Designing a minibinder against antibiotic biosynthesis monooxygenase

The binder covers a surface of antibiotic biosynthesis monooxygenase where several strands meet helices and a long loop, mixing hydrophobic and charged side chains. The binder itself has 74 residues in three helices.

Target sequence: MVIVAGHITVNPQQRDSYLAGCVSIVEQARQTDGCLDFAITADLLDSDRVNIFERWESQTAVESFRNSGPSEDQSSAILSASVTEYDIASTRPLTDDGTA

Starting binder: SAEEIRRQAEILKRYIEEAAREPQGPGGQMYVVYIKFAAKELLERAEDPEARETLRRVIENSERLMQKYKEANQ

Computed backbone of the complex, before any changes:
Amino acid sequence: MVIVAGHITVNPQQRDSYLAGCVSIVEQARQTDGCLDFAITADLLDSDRVNIFERWESQTAVESFRNSGPSEDQSSAILSASVTEYDIASTRPLTDDGTA
Amino acid sequence: SAEEIRRQAEILKRYIEEAAREPQGPGGQMYVVYIKFAAKELLERAEDPEARETLRRVIENSERLMQKYKEANQ
């Protein structure tokens, strides 16, 4: 299981427009086989900050997502990034959904 | 440690080389930006000349890909 998580910064005057442009990216990711979670969200406190969270079944799944979909460049709006990829050895649920 | 930075530099180099060989969708284009900033952070801490050169190349190649993506949008 792979997690990609962190944040980026954008011009705070353009954050809402940036997020609107990310909708298709989030939709595409959530439709990709092996996507468990995918979110791009405005930070609650910092107006220039956008939080990134992705959870994938495998490295193959996340690589399949990276190589797919229509090309639209959202990357030029990013002023800085601190995003890390984590290879997860084990998990312990904190909430009991009780299901398979 | 210098060994850890060297390993991380090689990992980033491999990602950027793979990204350069294949078409990238929007998710992949965002990853190229993440790799650029990760390489910049490592370069601030790297002392080994070979690792520093690797990281400089990663940054340069990431910026080249980002410019290519920007032009393709036009």

All structures here are computer models of the two proteins together, and all binding outcomes are predicted from them, not measured. Each mutant is made from and compared with the current lead, the best design so far. Replacements always refer to the binder.

Mutant 1. What does Y31F, in the second helix, do? Prediction: it outperforms the starting design in silico. Tyr31 lies against target Val4 and Arg66 and hydrogen bonds to target Glu54, whereas Phe31 keeps only the Arg66 contact. The lost contacts do not explain the gain, though the hydroxyl may cost more to bury than its bond repays. This mutant becomes the current lead.

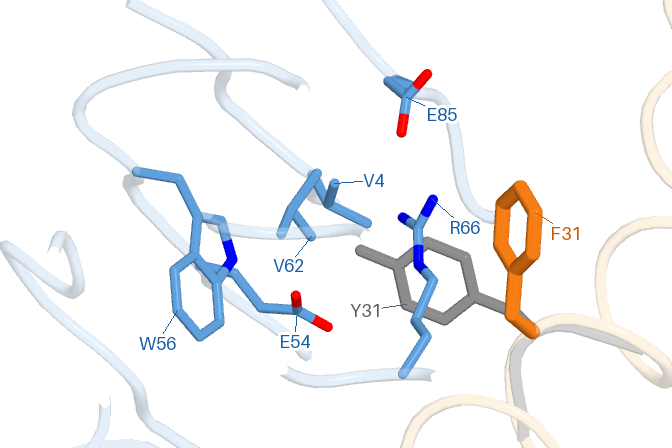
Y31F near target Val4, Glu54 and Arg66, with the old side chain gray, the new one orange and target residues blue. Here and below, any dashes link polar atoms that lie close in one sampled model; the text follows the consensus of the predictions, so the two can differ.

Mutant 2. How do E22L, P26E and F31Y fare together? Prediction: affinity falls sharply. Loop residue Leu22 leans more fully on target Asn67 than Glu22 does, and Tyr31 still meets target Arg66. Glu26 keeps the proline's contact with target Ile25 and gains a backbone hydrogen bond to target Pro70, but brings negative charge near target Glu72. Repulsion may contribute, as may the returning hydroxyl. The lead is unchanged.

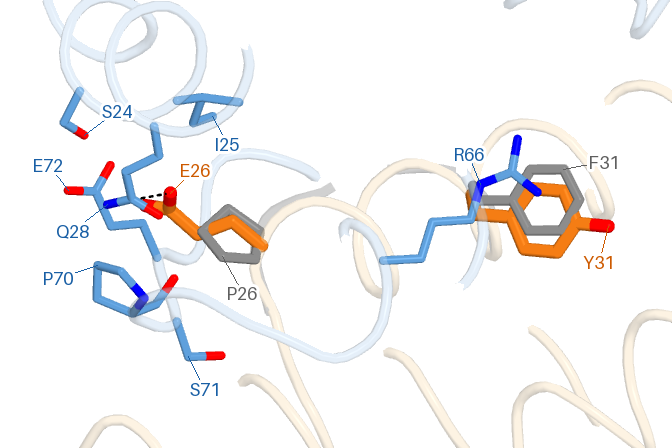
P26E and F31Y with target Ile25, Arg66, Pro70 and Glu72.

Mutant 3. What follows from G25A with F37T? Prediction: this mutant is far less likely to bind, and the model cannot place it reliably. In the lead, loop residue Gly25 makes a backbone hydrogen bond to target Arg66, while Phe37 in the second helix covers target Leu79, Ser80 and Ala81. Alanine may restrict the loop, and threonine may be too small for that patch. Neither is kept.

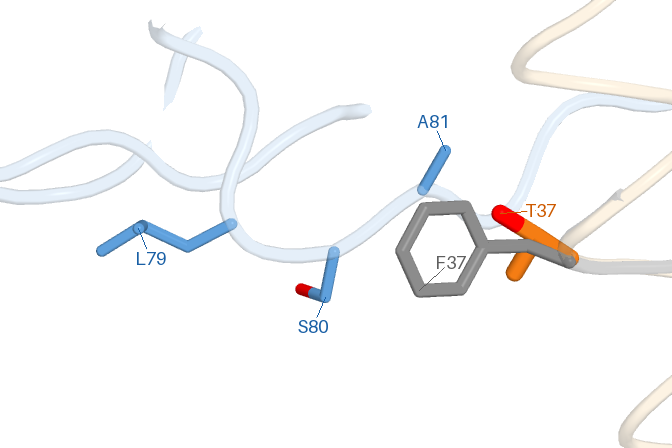
F37T, laid onto the lead's pose, beside target Leu79, Ser80 and Ala81.

Mutant 4. What about E22A, G25S and A72I? Prediction: the mutant comes out far behind, with no dependable binding geometry. In the lead, Glu22 only grazes target Asn67, and Ala72 in the third helix has no lasting target contact. That makes Gly25, with its backbone bond, the likeliest sensitive position, although the replacements cannot be separated. The lead stands.

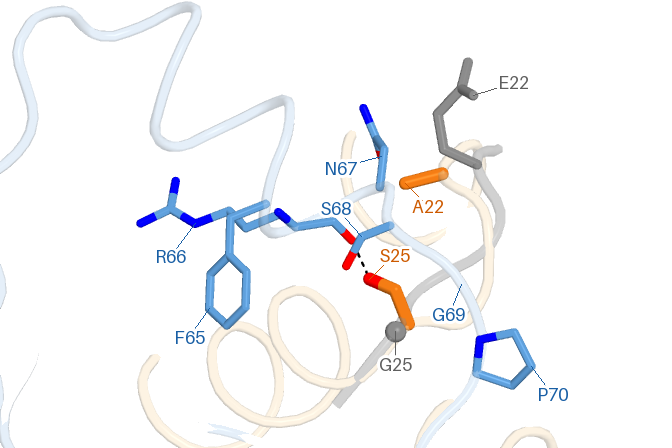
G25S and E22A alongside target Phe65, Arg66 and Asn67.

Mutant 5. How does the binder respond to Q24F, Y34F and K70I? Prediction: it underperforms badly in silico, and its placement is uncertain. Loop residue Gln24 hydrogen bonds to target Asn67, which a phenylalanine side chain cannot do. Tyr34 in the second helix rests on target Val83, and Lys70 in the third brushes target Asp73. Each replacement removes a polar group, but which loss matters is unknown. All are dropped.

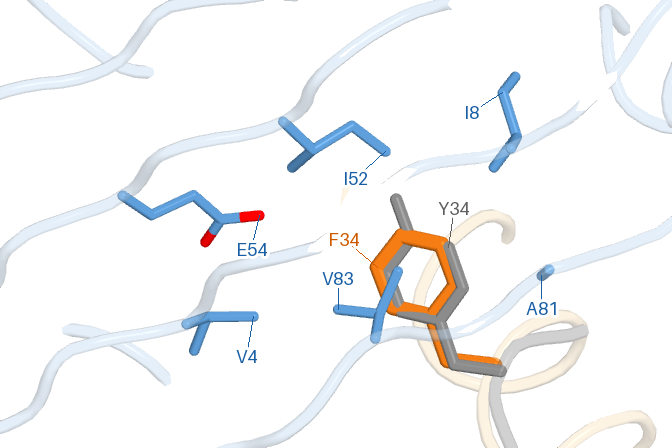
Y34F among target Ile52, Glu54, Ala81 and Val83.

Mutant 6. What happens with F31Y and V33N? Prediction: the result is a much poorer predicted binder, without a reliable pose. Val33, in the second helix, sits against target Ser75 and Ile78, and polar asparagine probably suits the isoleucine poorly. Tyr31 also undoes the first mutant's replacement, so both may contribute. The lead stays.

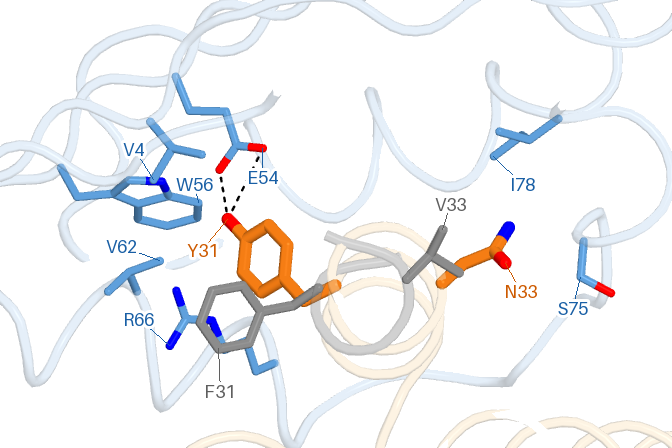
F31Y and V33N with target Glu54, Arg66, Ser75 and Ile78.

Mutant 7. What does F31A do alone? Prediction: affinity falls. Ala31 still touches target Arg66, but a methyl group offers less surface than a ring. Arginine's long chain and flat tip often pair well with aromatics, which may explain the preference. Phe31 is retained.

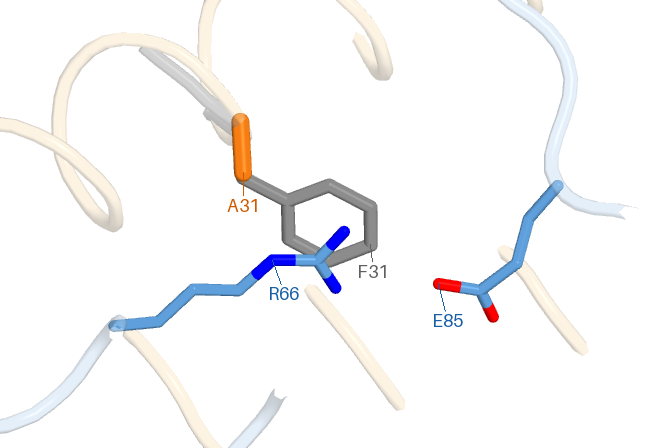
F31A near target Arg66 and Glu85.

Mutant 8. Where do E22S, Q24M and K70R leave the design? Prediction: it comes out behind the lead. Ser22, like Glu22, only skims target Asn67. Met24 trades the glutamine's hydrogen bond to that residue for light contacts with target Arg66, Asn67 and Ser71. Arg70 brushes target Asp73 and Ser76, and binder Met30 gains contact with target Ile25. The lost hydrogen bond may outweigh these additions, and the mutant is set aside.

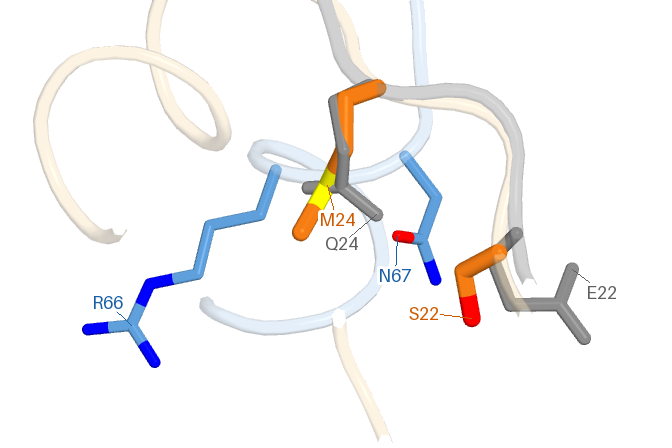
Q24M and E22S beside target Arg66 and Asn67.

Mutant 9. What comes of Q29N, V33L and N73S? Prediction: by the model, binding is much less likely, and no trustworthy complex emerges. In the lead, Gln29 in the second helix and Asn73 in the third both hydrogen bond to target Ser71. Shorter side chains may not reach it, while the larger Leu33 may crowd target Ser75 and Ile78. No single cause can be identified, and the lead remains.

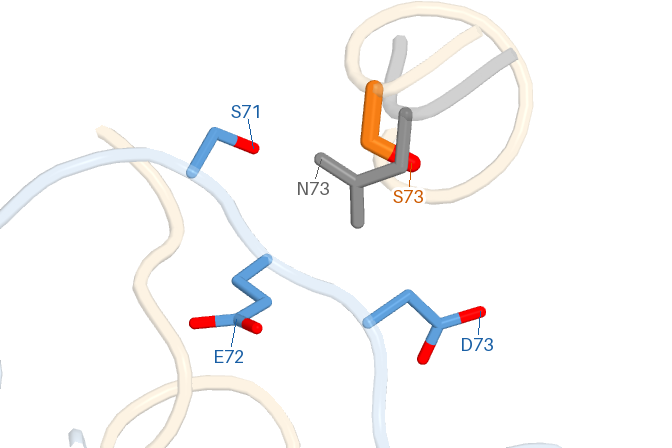
N73S, laid onto the lead's pose, near target Ser71, Glu72 and Asp73.

Mutant 10. How do G28S, A72S and N73A compare? Prediction: together they underperform by a wide margin. Ser28, early in the second helix, keeps the glycine's backbone bond to target Arg66, and position 72 still has no steady contact. Ala73 gives up the asparagine's hold on target Ser71, Glu72 and Asp73. Binder Pro26 gains contact with target Ser71, but binder Gln24 and Gly25 lose their hydrogen bonds, suggesting a shifted loop. Nothing is carried forward.

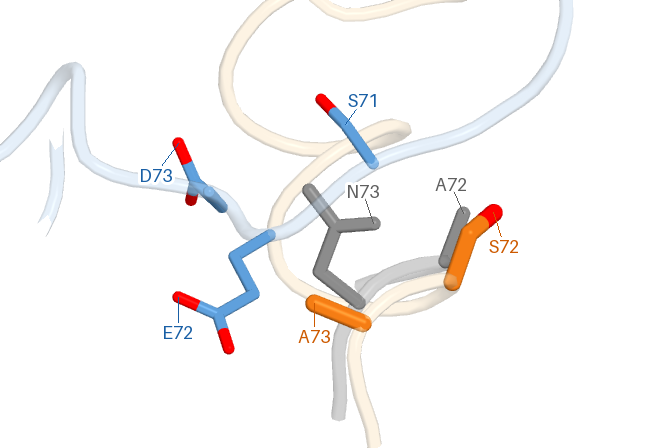
N73A and A72S with target Ser71, Glu72 and Asp73.

Mutant 11. What does F31D do alone? Prediction: affinity drops steeply, and the model finds no convincing pose. Aspartate might seem a natural partner for target Arg66, but it removes the ring lying against that residue and probably puts charge near target Glu54 and Glu85. With tyrosine and alanine also behind, the site appears to prefer a large nonpolar group. Phe31 stays.

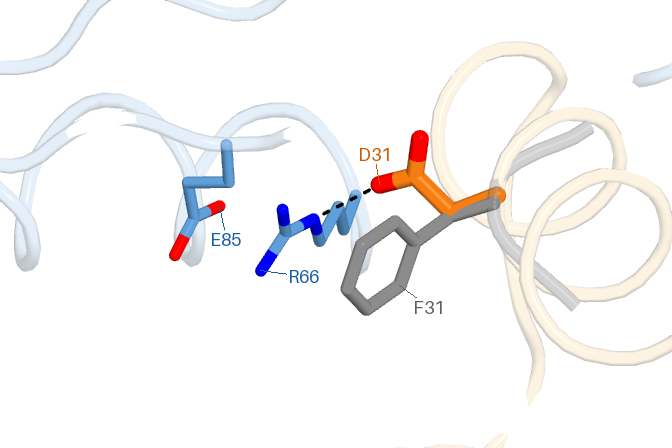
F31D beside target Arg66 and Glu85.

Mutant 12. What is the effect of G27Q with K70N? Prediction: the pair comes out far behind, with no well-defined placement. In the lead, Gly27 near the start of the second helix lightly touches target Phe65 and Arg66, and Lys70 grazes target Asp73. Glutamine may be too long for the space, or the lysine's charge may be missed. The lead holds.

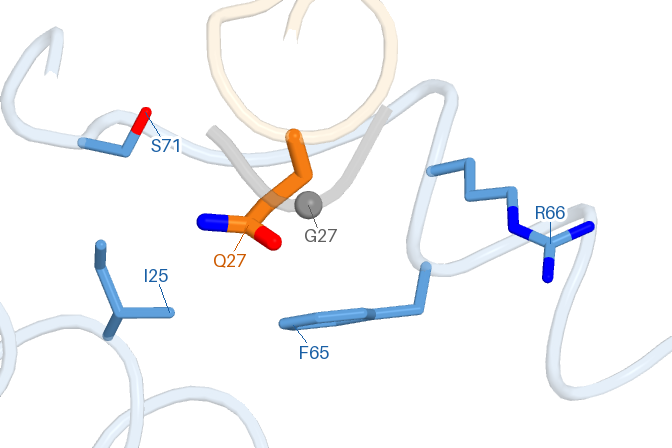
G27Q near target Ile25, Phe65 and Arg66.

Mutant 13. And G27D with N73S? Prediction: this is a better predicted binder. Asp27 nestles against target Phe38 and Phe65, which glycine does not, despite bringing like charge near target Glu54. Ser73 loses the bond to target Ser71 and only brushes target Asp73, while binder Met30 gains contact with target Gln74 and Ile78. Fuller packing may explain the gain, though neither replacement is tested alone. Both enter the new lead.

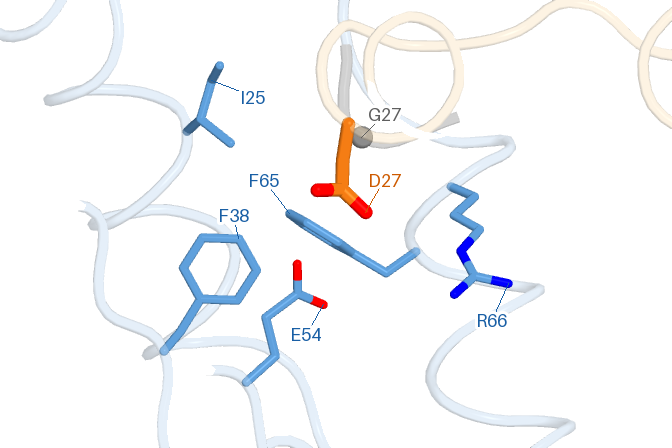
G27D with target Phe38, Glu54 and Phe65.

Mutant 14. What do Y15R, E18R and S62A bring? Prediction: affinity rises. In the first helix, Arg15 replaces the tyrosine's hydrogen bond to target Glu85 with a salt bridge, although it lies near the positive target Arg66. Arg18 turns a like-charge encounter with target Glu63 into a salt bridge. Position 62, in the third helix, has no steady target contact before or after, and binder Glu22 gains a hydrogen bond to target Asn67. Better charge matching is the probable reason, and all three join the lead.

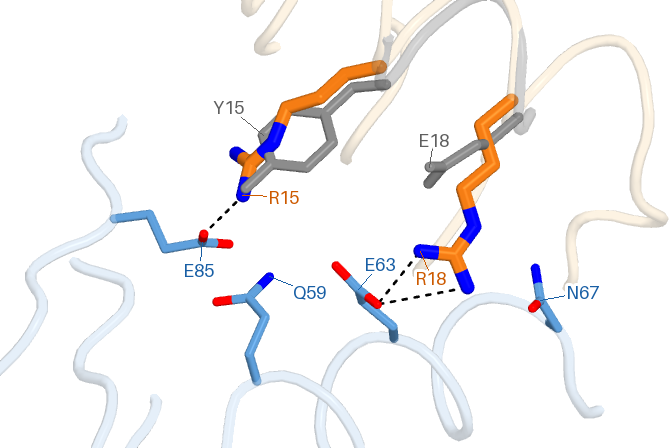
Y15R and E18R facing target Glu63 and Glu85.

Mutant 15. What does G25N do alone? Prediction: it falls far behind the lead. Asn25 keeps the backbone bond to target Arg66, packs against that residue and hydrogen bonds to the backbone of target Phe65. Yet binder Pro26 and Gln29 lose their contacts with target Gln74. Any side chain here may distort the loop, which would also fit the alanine and serine mutants. Gly25 is kept.

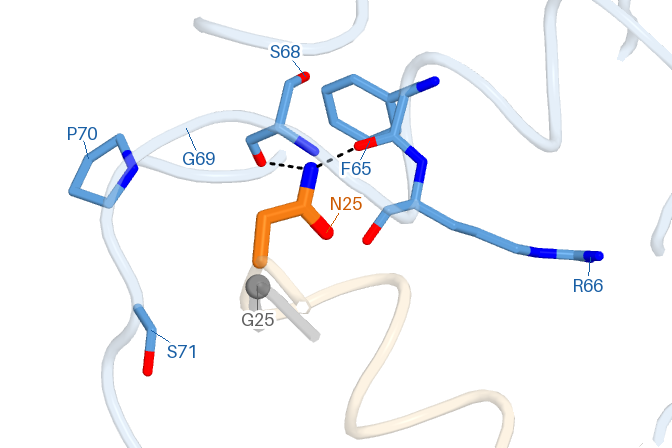
G25N beside target Phe65, Arg66 and Gly69.

Mutant 16. How do M30L, F31Y and R45E, all in the second helix, perform? Prediction: the mutant is far less likely to bind. Met30 packs against target Gln74 and Ile78, whereas Leu30 only skims them and target Tyr18 and Ile25. Tyr31 still meets target Arg66, and position 45 has no lasting target contact either way. New contacts form, including binder Tyr34 with target Ile52, but binder Pro26 and Gln29 release target Gln74. Looser packing and the returning hydroxyl may both contribute. The lead is unchanged.

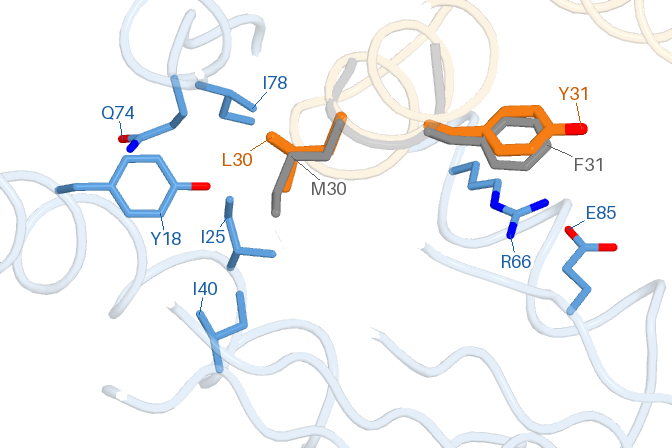
M30L and F31Y with target Arg66, Gln74 and Ile78.

The best design overall is mutant 14, carrying Y15R, E18R, G27D, Y31F, S62A and N73S. It far outperforms the starting design in silico, and its interface is modeled with confidence.

Final binder: SAEEIRRQAEILKRRIERAAREPQGPDGQMFVVYIKFAAKELLERAEDPEARETLRRVIENAERLMQKYKEASQ

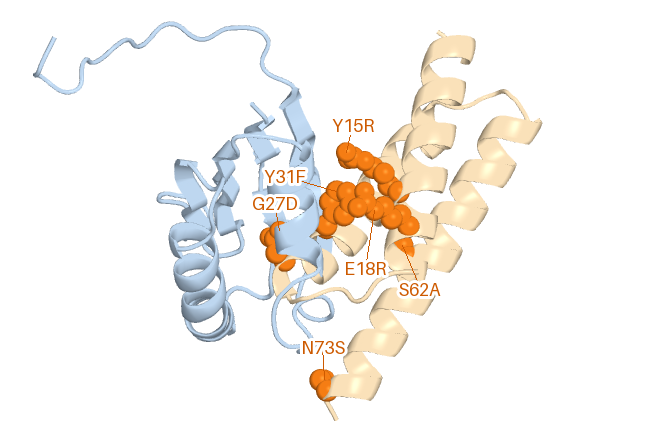
The final complex, with the target pale blue, the binder pale orange and side chains that differ from the start as orange spheres.

The predictions favor a binder that meets target Arg66 with backbone hydrogen bonds from Gly25 and Gly28 and with the ring of Phe31. Along the second helix, they favor keeping Pro26 against target Ile25, Met30 and Val33 against target Ile78, and aromatic Tyr34 and Phe37 over the target strand from Leu79 to Val83. Binder Gln29 supplies hydrogen bonds to the backbone of the target's loop. They also favor a short side chain such as Asp27 against target Phe38 and Phe65, and arginines at binder positions 15 and 18 opposite target Glu85 and Glu63.

The clearest things to avoid, by the model, are asparagine in place of binder Gly25 and a small, acidic or hydroxyl-bearing residue at binder position 31, since those are tested singly. The other preferences rest on grouped replacements and modeled contacts, so they are less certain.